# Fitting a helical minibinder to a viral VWFA domain

A tyrosine stood out on one helix of the target site, offering both an aromatic ring and a hydroxyl group. The site also held a patch of aliphatic side chains and a loop bearing an arginine. The target was a VWFA domain-containing protein from an unclassified Bingvirus, and its partner was a 75-residue minibinder.

Target sequence: MTYSMIKTPMVDLVKKASHSLAKNGLQADGKGGVKVRLVLDHSGSMKPWYRAGAVQRLTEQVLGLASALDDDGTIETWYFGTGVSRAHEVSLKSTEEDSYYVGWVDRTHTSQPWGTTNYPAGLVAPVDFQRYANEDEPALVIFQTDGGPNDRELANLALRQLSGDKTFFAFVVFGREDDIHPWSAAEYMKSLDTLDGRVRDNASVFFTGELDKYETLSDEELYDGVLREFVKSWLPQVL

Starting binder: MDEKQARRVALLSLEKYKNALELLEKYVLRGEGGPSVEQVLEIILAVVVSKALFIMNLENLVEAIKKRERRGGRR

Backbone model:
Amino acid sequence: MTYSMIKTPMVDLVKKASHSLAKNGLQADGKGGVKVRLVLDHSGSMKPWYRAGAVQRLTEQVLGLASALDDDGTIETWYFGTGVSRAHEVSLKSTEEDSYYVGWVDRTHTSQPWGTTNYPAGLVAPVDFQRYANEDEPALVIFQTDGGPNDRELANLALRQLSGDKTFFAFVVFGREDDIHPWSAAEYMKSLDTLDGRVRDNASVFFTGELDKYETLSDEELYDGVLREFVKSWLPQVL
Amino acid sequence: MDEKQARRVALLSLEKYKNALELLEKYVLRGEGGPSVEQVLEIILAVVVSKALFIMNLENLVEAIKKRERRGGRR
């Protein structure tokens, strides 16, 4: 079955993201400096999602969010699997560099190996990036995956160690919340509800459903799902 | 990132990776100090992450060198 992923114009994505921010309590005229980062799963099971254009759609949705938050229109993005890629820029602005968002995922992911699902390097890379860039603003990391980590104990330790940083992880799971398979993302994300030893609760989770559900999922549902806990609960703790 | 900064970052991450390997050898492999399971897992995490970030930073350096060579045109 071949799916045609819904394409929303970027100007509409920015408006929808702005509306969701305001709905959750972050005023459009505020002085909030928030960095948005994207981490994308490149494990073997992701192949159908890349082929369907789902990862490109998510990248555009996250760019709309970044544009609503900080006007830069550019975000740093990493692919993870067994390890983690170098940072790749994706941007609303056309450039001579290959950062322009149209067709961007196809241009950048095809050089990445298909790996396993090891979370720790993907969790740490955007935080490490901010440290080297000497950036002090809070960061919202959209961490996309379709499966639970092979290295669950190490993933949990990484989340604990990062919990004192000004970084919040909004997990976006390509999959169903009711997937009870032992190695599913749903089972891992459920286990995070009881993860102790953190300075702050630095993670939320949103499930898109399978490909057919994600195709019809509205942009508003995605924005509300990734922004609610970040805006209402976590951000006040670090401002 | 220009080549000078990419090289500096790679060197810093190399030092973190070397330090993590020293801890792994001393406390996990040789067992000095009788470490707990939690301490062992923390050292393993440090090794896994520092290795991955070092490799990532080497890729950044390679990209910076490629950019320099394109500007040079005759290398």
């Amino acid at each position: 079955m071949t799916y045609s992923m819904i394409k929303t114009p970027m100007v509409d994505l920015v408006k929808k993201a702005s509306h969701s921010l305001a709905k959750n309590g972050l005023q459009a005229d505020g002085k909030g400096g928030v960095k948005v980062r994207l981490v994308l799963d490149h494990s073997g099971s992701m192949k159908p999602w890349y082929r369907a254009g789902a990862v490109q759609r998510l990248t555009e949705q996250v760019l709309g969010l970044a544009s609503a938050l900080d006007d830069d229109g550019t975000i740093e993005t990493w692919y993870f699997g067994t390890g983690v890629s170098r940072a790749h820029e994706v941007s609303l602005k056309s450039t001579e560099e290959d950062s322009y968002y149209v067709g961007w995922v196809d241009r950048t992911h095809t050089s990445q190996p298909w790996g396993t699902t090891n979370y720790p390097a993907g969790l740490v890379a955007p935080v490490d990036f901010q440290r080297y860039a000497n950036e002090d603003e809070p960061a919202l990391v959209i961490f996309q995956t379709d499966g639970g980590p092979n290295d669950r104990e190490l993933a949990n330790l990484a989340l604990r160690q990062l919990s004192g940083d000004k970084t919040f992880f909004a997990f976006v799971v390509f999959g169903r919340e009711d997937d009870i398979h032992p190695w599913s993302a749903a089972e891992y994300m459920k286990s995070l509800d009881t993860l102790d030893g953190r300075v702050r609760d630095n993670a939320s989770v949103f499930f898109t459903g399978e490909l057919d559900k994600y195709e019809t999922l509205s942009d508003e549902e995605l924005y509300d799902g990734v922004l609610r806990e970040f805006v209402k609960s976590w951000l006040p703790q670090v401002l | 990132m220009d080549e000078k900064q990419a090289r500096r970052v790679a060197l810093l991450s190399l030092e973190k990776y070397k330090n993590a390997l020293e801890l792994l050898e001393k406390y996990v492999l040789r067992g000095e100090g009788g470490p707990s399971v939690e301490q062992v897992l923390e050292i393993i995490l440090a090794v896994v992450v520092s290795k991955a970030l070092f490799i990532m930073n080497l890729e950044n350096l390679v990209e910076a060198i490629k950019k320099r060579e394109r500007r040079g045109g005759r290398r």

All structures and binding effects here were computed rather than measured, so however plausible, they remain predictions.

At the start, the binder's second helix made most of the contacts, running from the target's Leu154 and Leu157, past Val124 and Asp128, to Arg86. The first helix reached the target's tyrosine, Tyr132. Each step applied one or more swaps to the baseline, the best design up to that point.

## The aliphatic patch and the tyrosine edge

The predicted outcome of the first step, Leu45Met, was a large loss of binding. Leu45, on the binder's second helix, had nestled among the target's Pro120, Leu154, Leu157 and Ala158. With methionine there, the binder could not be placed reliably. Methionine is hydrophobic too, but unbranched and more flexible, which suggested that the patch was sensitive to shape. Leucine stayed.

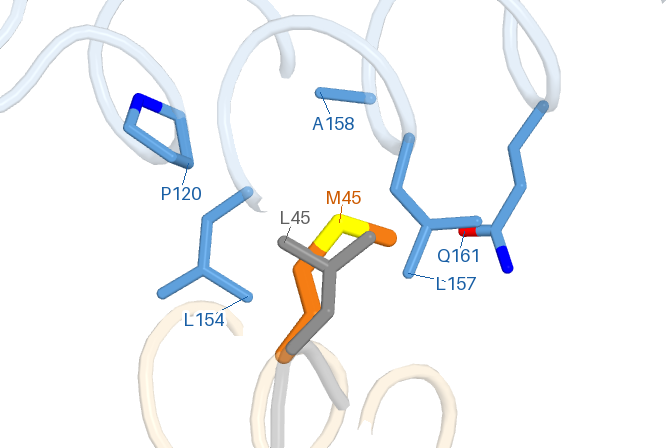
Leu45Met, with the old side chain in gray, the new one in orange, and target residues Pro120, Leu154, Leu157, Ala158 and Gln161 in blue. Dashes in these pictures mark polar contacts in a single prediction; the description keeps to bonds found in a majority of the models.

Leu12Lys, on the first helix, appeared inconsequential for predicted binding. The leucine had only grazed the target's Tyr132, and the lysine found no lasting partner. The binder's Met1 and Gln5 picked up contacts with that tyrosine, to no net benefit, and the baseline stood.

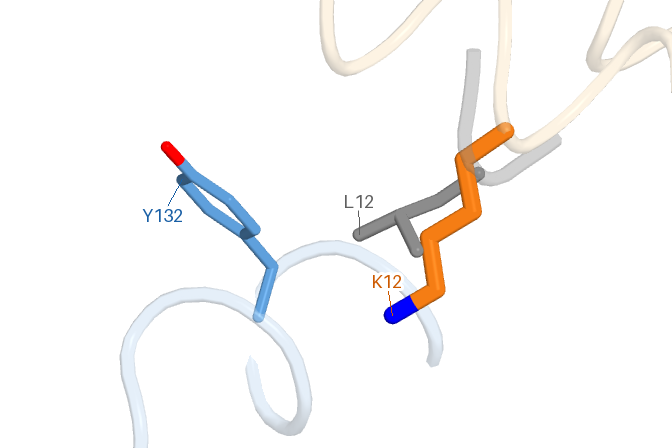
Leu12Lys beside the target's Tyr132.

## The middle of the second helix

According to the prediction, the Leu53Val variant bound worse than the baseline. Leucine had rested against the target's Ala125 and Asp128, whereas valine only brushed Val124 and Asp128. The shorter side chain probably could not span the gap between the helices, and the swap was dropped.

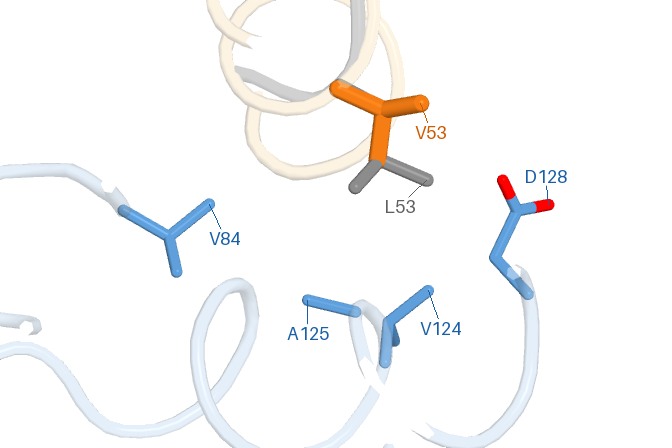
Leu53Val with target residues Val84, Val124, Ala125 and Asp128.

When Leu45Ile and Leu53Asn were applied together, predicted binding went down sharply. No dependable arrangement of the complex emerged. Isoleucine moved the branch point of the side chain facing the aliphatic patch, while asparagine put a polar amide where leucine had met the target's Ala125 and Asp128. Either could have done the damage, and neither was kept.

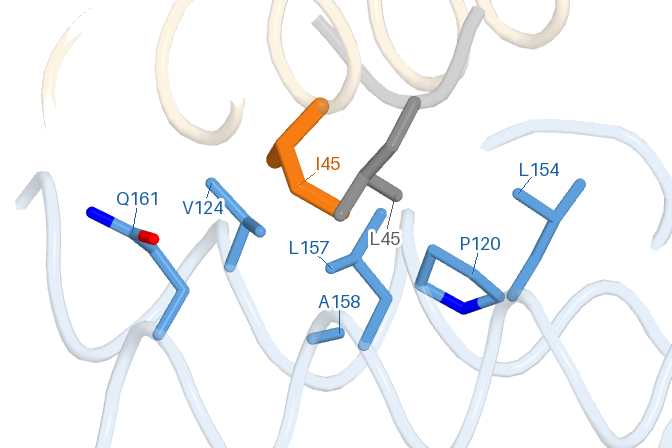
Leu45Ile with target residues Pro120, Val124, Leu154, Leu157, Ala158 and Gln161.

With Asn57Tyr installed, the design proved a superior binder in the model. The asparagine had made no steady contact, but the longer tyrosine formed a hydrogen bond with the target's Asp128. A carboxylate is a good acceptor for a phenolic hydroxyl, which may explain the gain. Elsewhere, the binder's Met56 lost contact with the target's Arg86, and its Glu63 came near the target's similarly charged Asp98. This variant became the baseline.

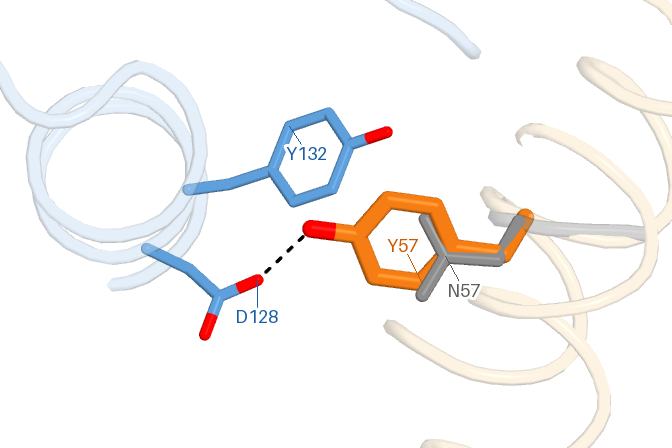
Asn57Tyr with target residues Asp128 and Tyr132.

When the binder carried Leu53Ile and Tyr57Ala, its predicted affinity fell steeply. Both original residues had engaged the target's Asp128, and without them the model found no trustworthy placement. Alanine could not supply the hydrogen bond, and beta-branched isoleucine generally suits a helix less well than leucine, but their effects could not be separated. Both were discarded.

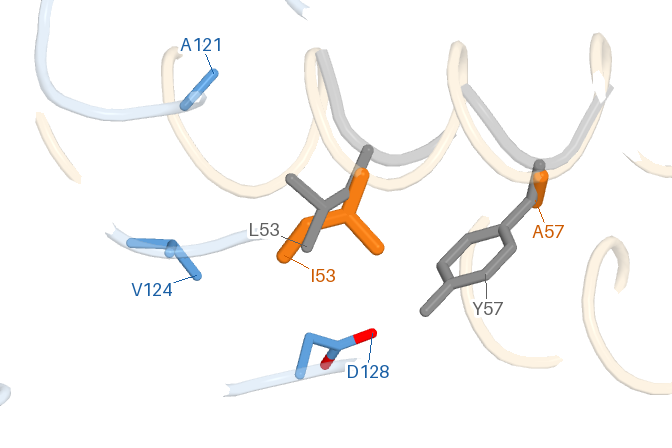
Leu53Ile and Tyr57Ala laid onto the earlier design's pose, with target residues Ala121, Val124 and Asp128.

## Along the second helix, from the patch to the loop

The computed outcome of Glu42Phe was a large loss of binding. The glutamate had leaned on the target's Leu157, at the rim of the aliphatic patch. Phenylalanine might have seemed a natural partner for a leucine, yet it held no steady contact, and the binder shifted. The rim perhaps could not accommodate a bulky ring in the original orientation. Glutamate was retained.

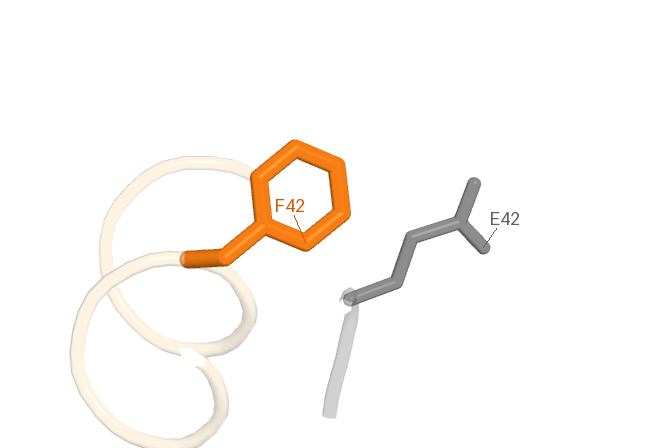
Glu42Phe, with the old binder laid onto the new pose and no target residue near enough to be drawn.

Leu45Thr appeared highly detrimental to predicted binding. The binder adopted a different pose, in which threonine lay against the target's loop residues Ser85 and Arg86 instead of the aliphatic patch. A small, partly polar side chain presumably could not anchor the helix there. As with methionine, the result pointed to a close fit for leucine, which stayed.

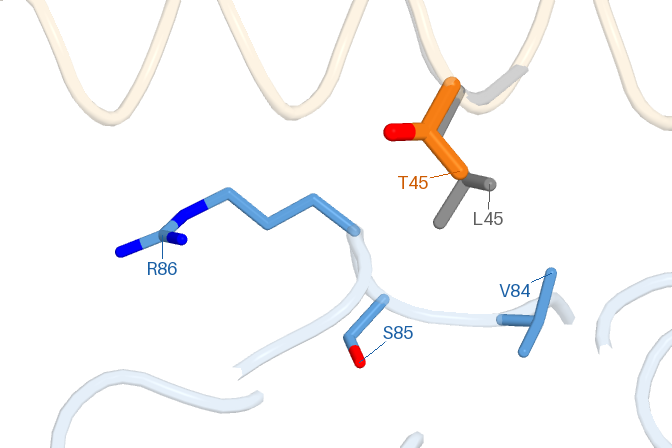
Leu45Thr, with the old binder laid onto the new pose, beside target residues Val84, Ser85 and Arg86.

According to the prediction, the Leu53Lys variant bound far worse than the baseline. Lysine kept leucine's contact with the target's Asp128 and even added a salt bridge to it. Although some contacts formed elsewhere, the binder's Val49 and Met56 lost their hold on the target's Pro120 and Val84, respectively. Burying a charge means stripping away its water, a cost that the salt bridge may not have repaid. The swap was rejected.

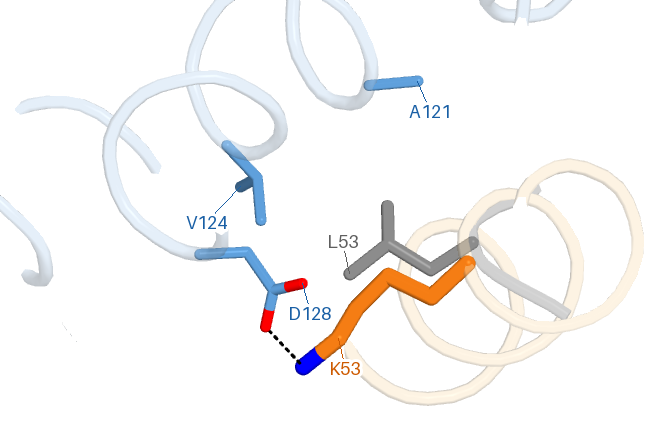
Leu53Lys with target residues Ala121, Val124 and Asp128.

When Met56Ala was applied, predicted binding went up. Methionine had pressed against the target's Val84 and Ser85, whereas alanine merely skimmed those residues and Arg86. Meanwhile the binder's Leu12 settled against the target's Tyr132, and its Glu59 against Arg86. A small, helix-favoring residue plausibly let the surfaces sit together more comfortably. Ala56 joined Tyr57 in the baseline.

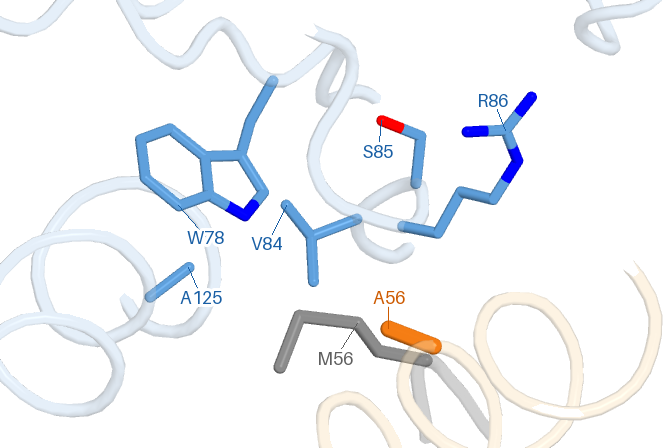
Met56Ala with target residues Trp78, Val84, Ser85, Arg86 and Ala125.

## The first helix and the target's aromatic residues

With Ser13Glu installed, the design was modelled as a roughly equivalent binder. Serine had scarcely reached the target's Tyr132, while glutamate lay against it and formed a hydrogen bond. However, the new carboxylate sat near the target's negative Asp128, and the binder's Tyr57 lost its hydrogen bond to that aspartate. Gains and losses seemed to cancel, and the baseline was unchanged.

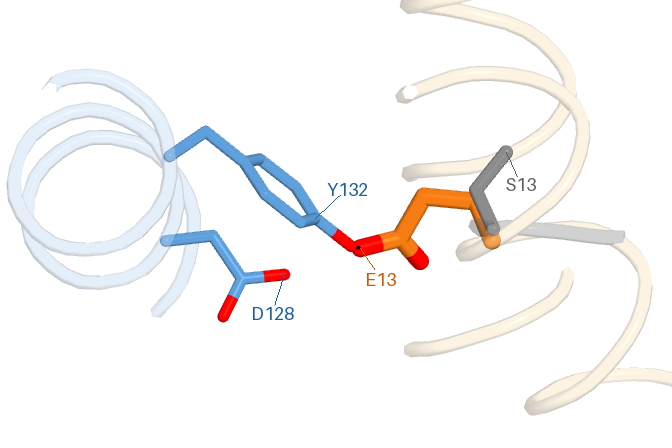
Ser13Glu with target residues Asp128 and Tyr132.

When the binder carried both Val9Tyr and Ser13Glu, its predicted affinity rose. Valine had touched only the target's Tyr132, but the larger Tyr9 also reached Phe129 and hydrogen-bonded to the backbone of Ala133. Glu13 behaved as before. The binder's Met1 also met Phe129, and its Arg8 bonded to the backbone of Tyr132.

There were apparent costs. The binder's Lys16 approached the target's positive Arg131, and the binder lost Ile44's contact with Leu154, Tyr57's hydrogen bond to Asp128 and Glu63's salt bridge with Arg86. Since Ser13Glu alone had changed little, the added aromatic packing of Tyr9 was the likelier source of the gain, though it may have needed Glu13 alongside. Both swaps entered the baseline.

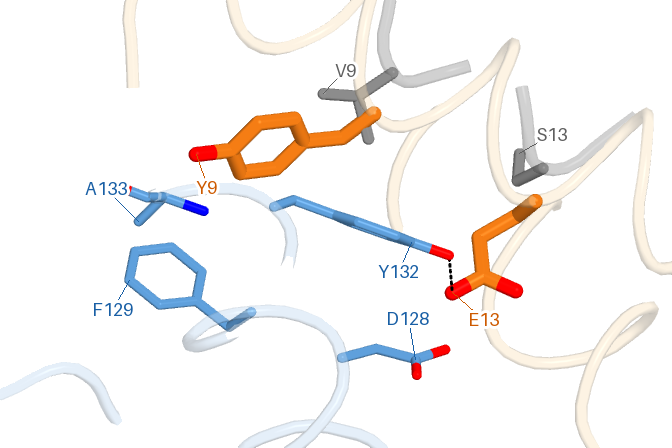
Val9Tyr and Ser13Glu with target residues Asp128, Phe129, Tyr132 and Ala133.

## The loop and the margins of the interface

The predicted outcome of Arg8Gly with Ala56Glu was a large loss of binding. The complex could no longer be modelled with confidence. Arg8 had bonded to the backbone of the target's Tyr132, and glycine both removed its side chain and risked loosening the first helix. Glutamate brought bulk and charge to where alanine had lightly met the target's loop. Neither swap was tested alone, and both were dropped.

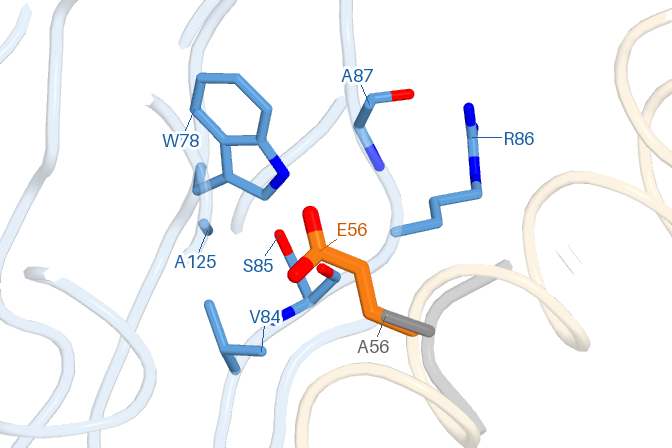
Ala56Glu laid onto the earlier design's pose, with target residues Trp78, Val84, Ser85, Arg86, Ala87 and Ala125.

Arg30Lys on the first helix and Gln39Glu on the second together appeared inconsequential for computed binding. Neither position had a steady target contact before or after, which probably explained the indifference. The baseline stood.

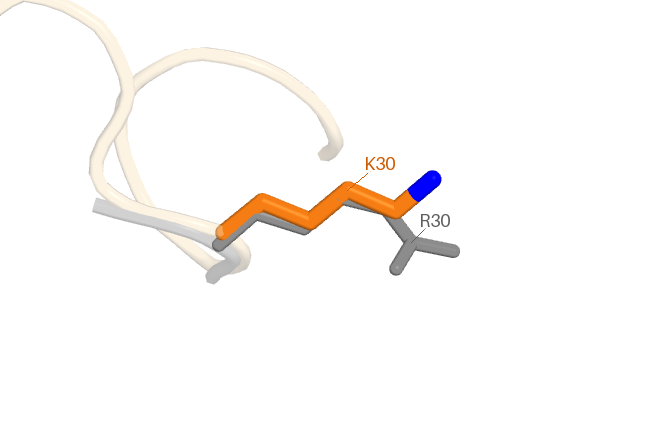
Arg30Lys, with no target residue near enough to be drawn.

According to the prediction, the Glu42Asp variant bound about as well as the baseline. The shorter acid traded contact with the target's Leu157 for a hydrogen bond to Gln161, while the binder's Lys16 lost a hydrogen bond to Tyr132. This rim position seemed to accept either acid, although it had not accepted phenylalanine. The swap was not carried forward.

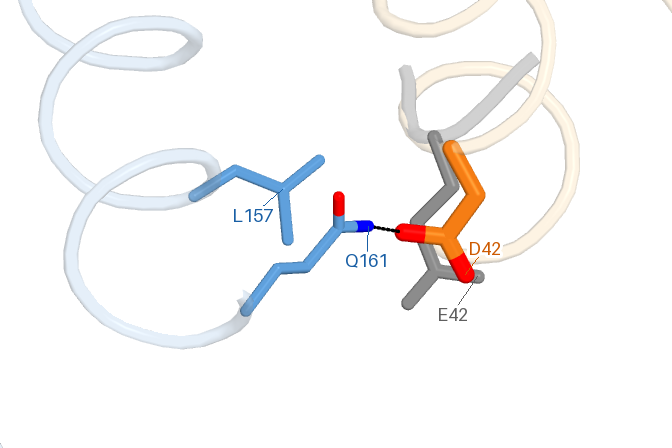
Glu42Asp with target residues Leu157 and Gln161.

## The interface as a whole

The best design carried Val9Tyr, Ser13Glu, Met56Ala and Asn57Tyr. It was predicted to bind far better than the starting binder, with a confidently modelled interface.

Final binder: MDEKQARRYALLELEKYKNALELLEKYVLRGEGGPSVEQVLEIILAVVVSKALFIAYLENLVEAIKKRERRGGRR

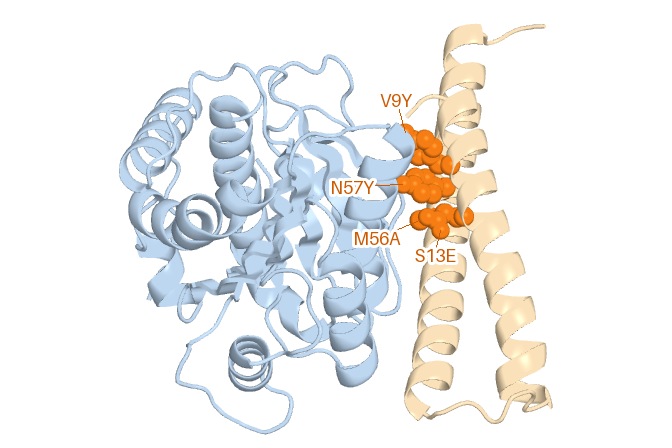
The final complex, with the target in pale blue, the binder in pale orange, and side chains that differ from the start as orange spheres.

The predictions favored a hydrophobic stripe on the binder's second helix: Leu45 in the aliphatic patch, Val49 against the target's Pro120 and Val124, and Leu53 across Val124, Ala125 and Asp128. Val49 was never varied, but every variant that replaced either leucine fared worse. Facing the target's loop, they preferred a small alanine at position 56, while the binder's polar Glu59, Asn60 and Glu63 met Arg86 and its Lys67 paired with Asp98.

On the first helix, they favored tyrosine at position 9, tested alongside Glu13, against the target's Phe129 and Tyr132. Tyrosine was also preferred to asparagine at position 57, although its hydrogen bond did not persist. The predictions argued against a bulky ring in place of the acid at position 42, a reshaped or polar side chain at 45, and a shorter or charged one at 53, even when that charge offered a salt bridge.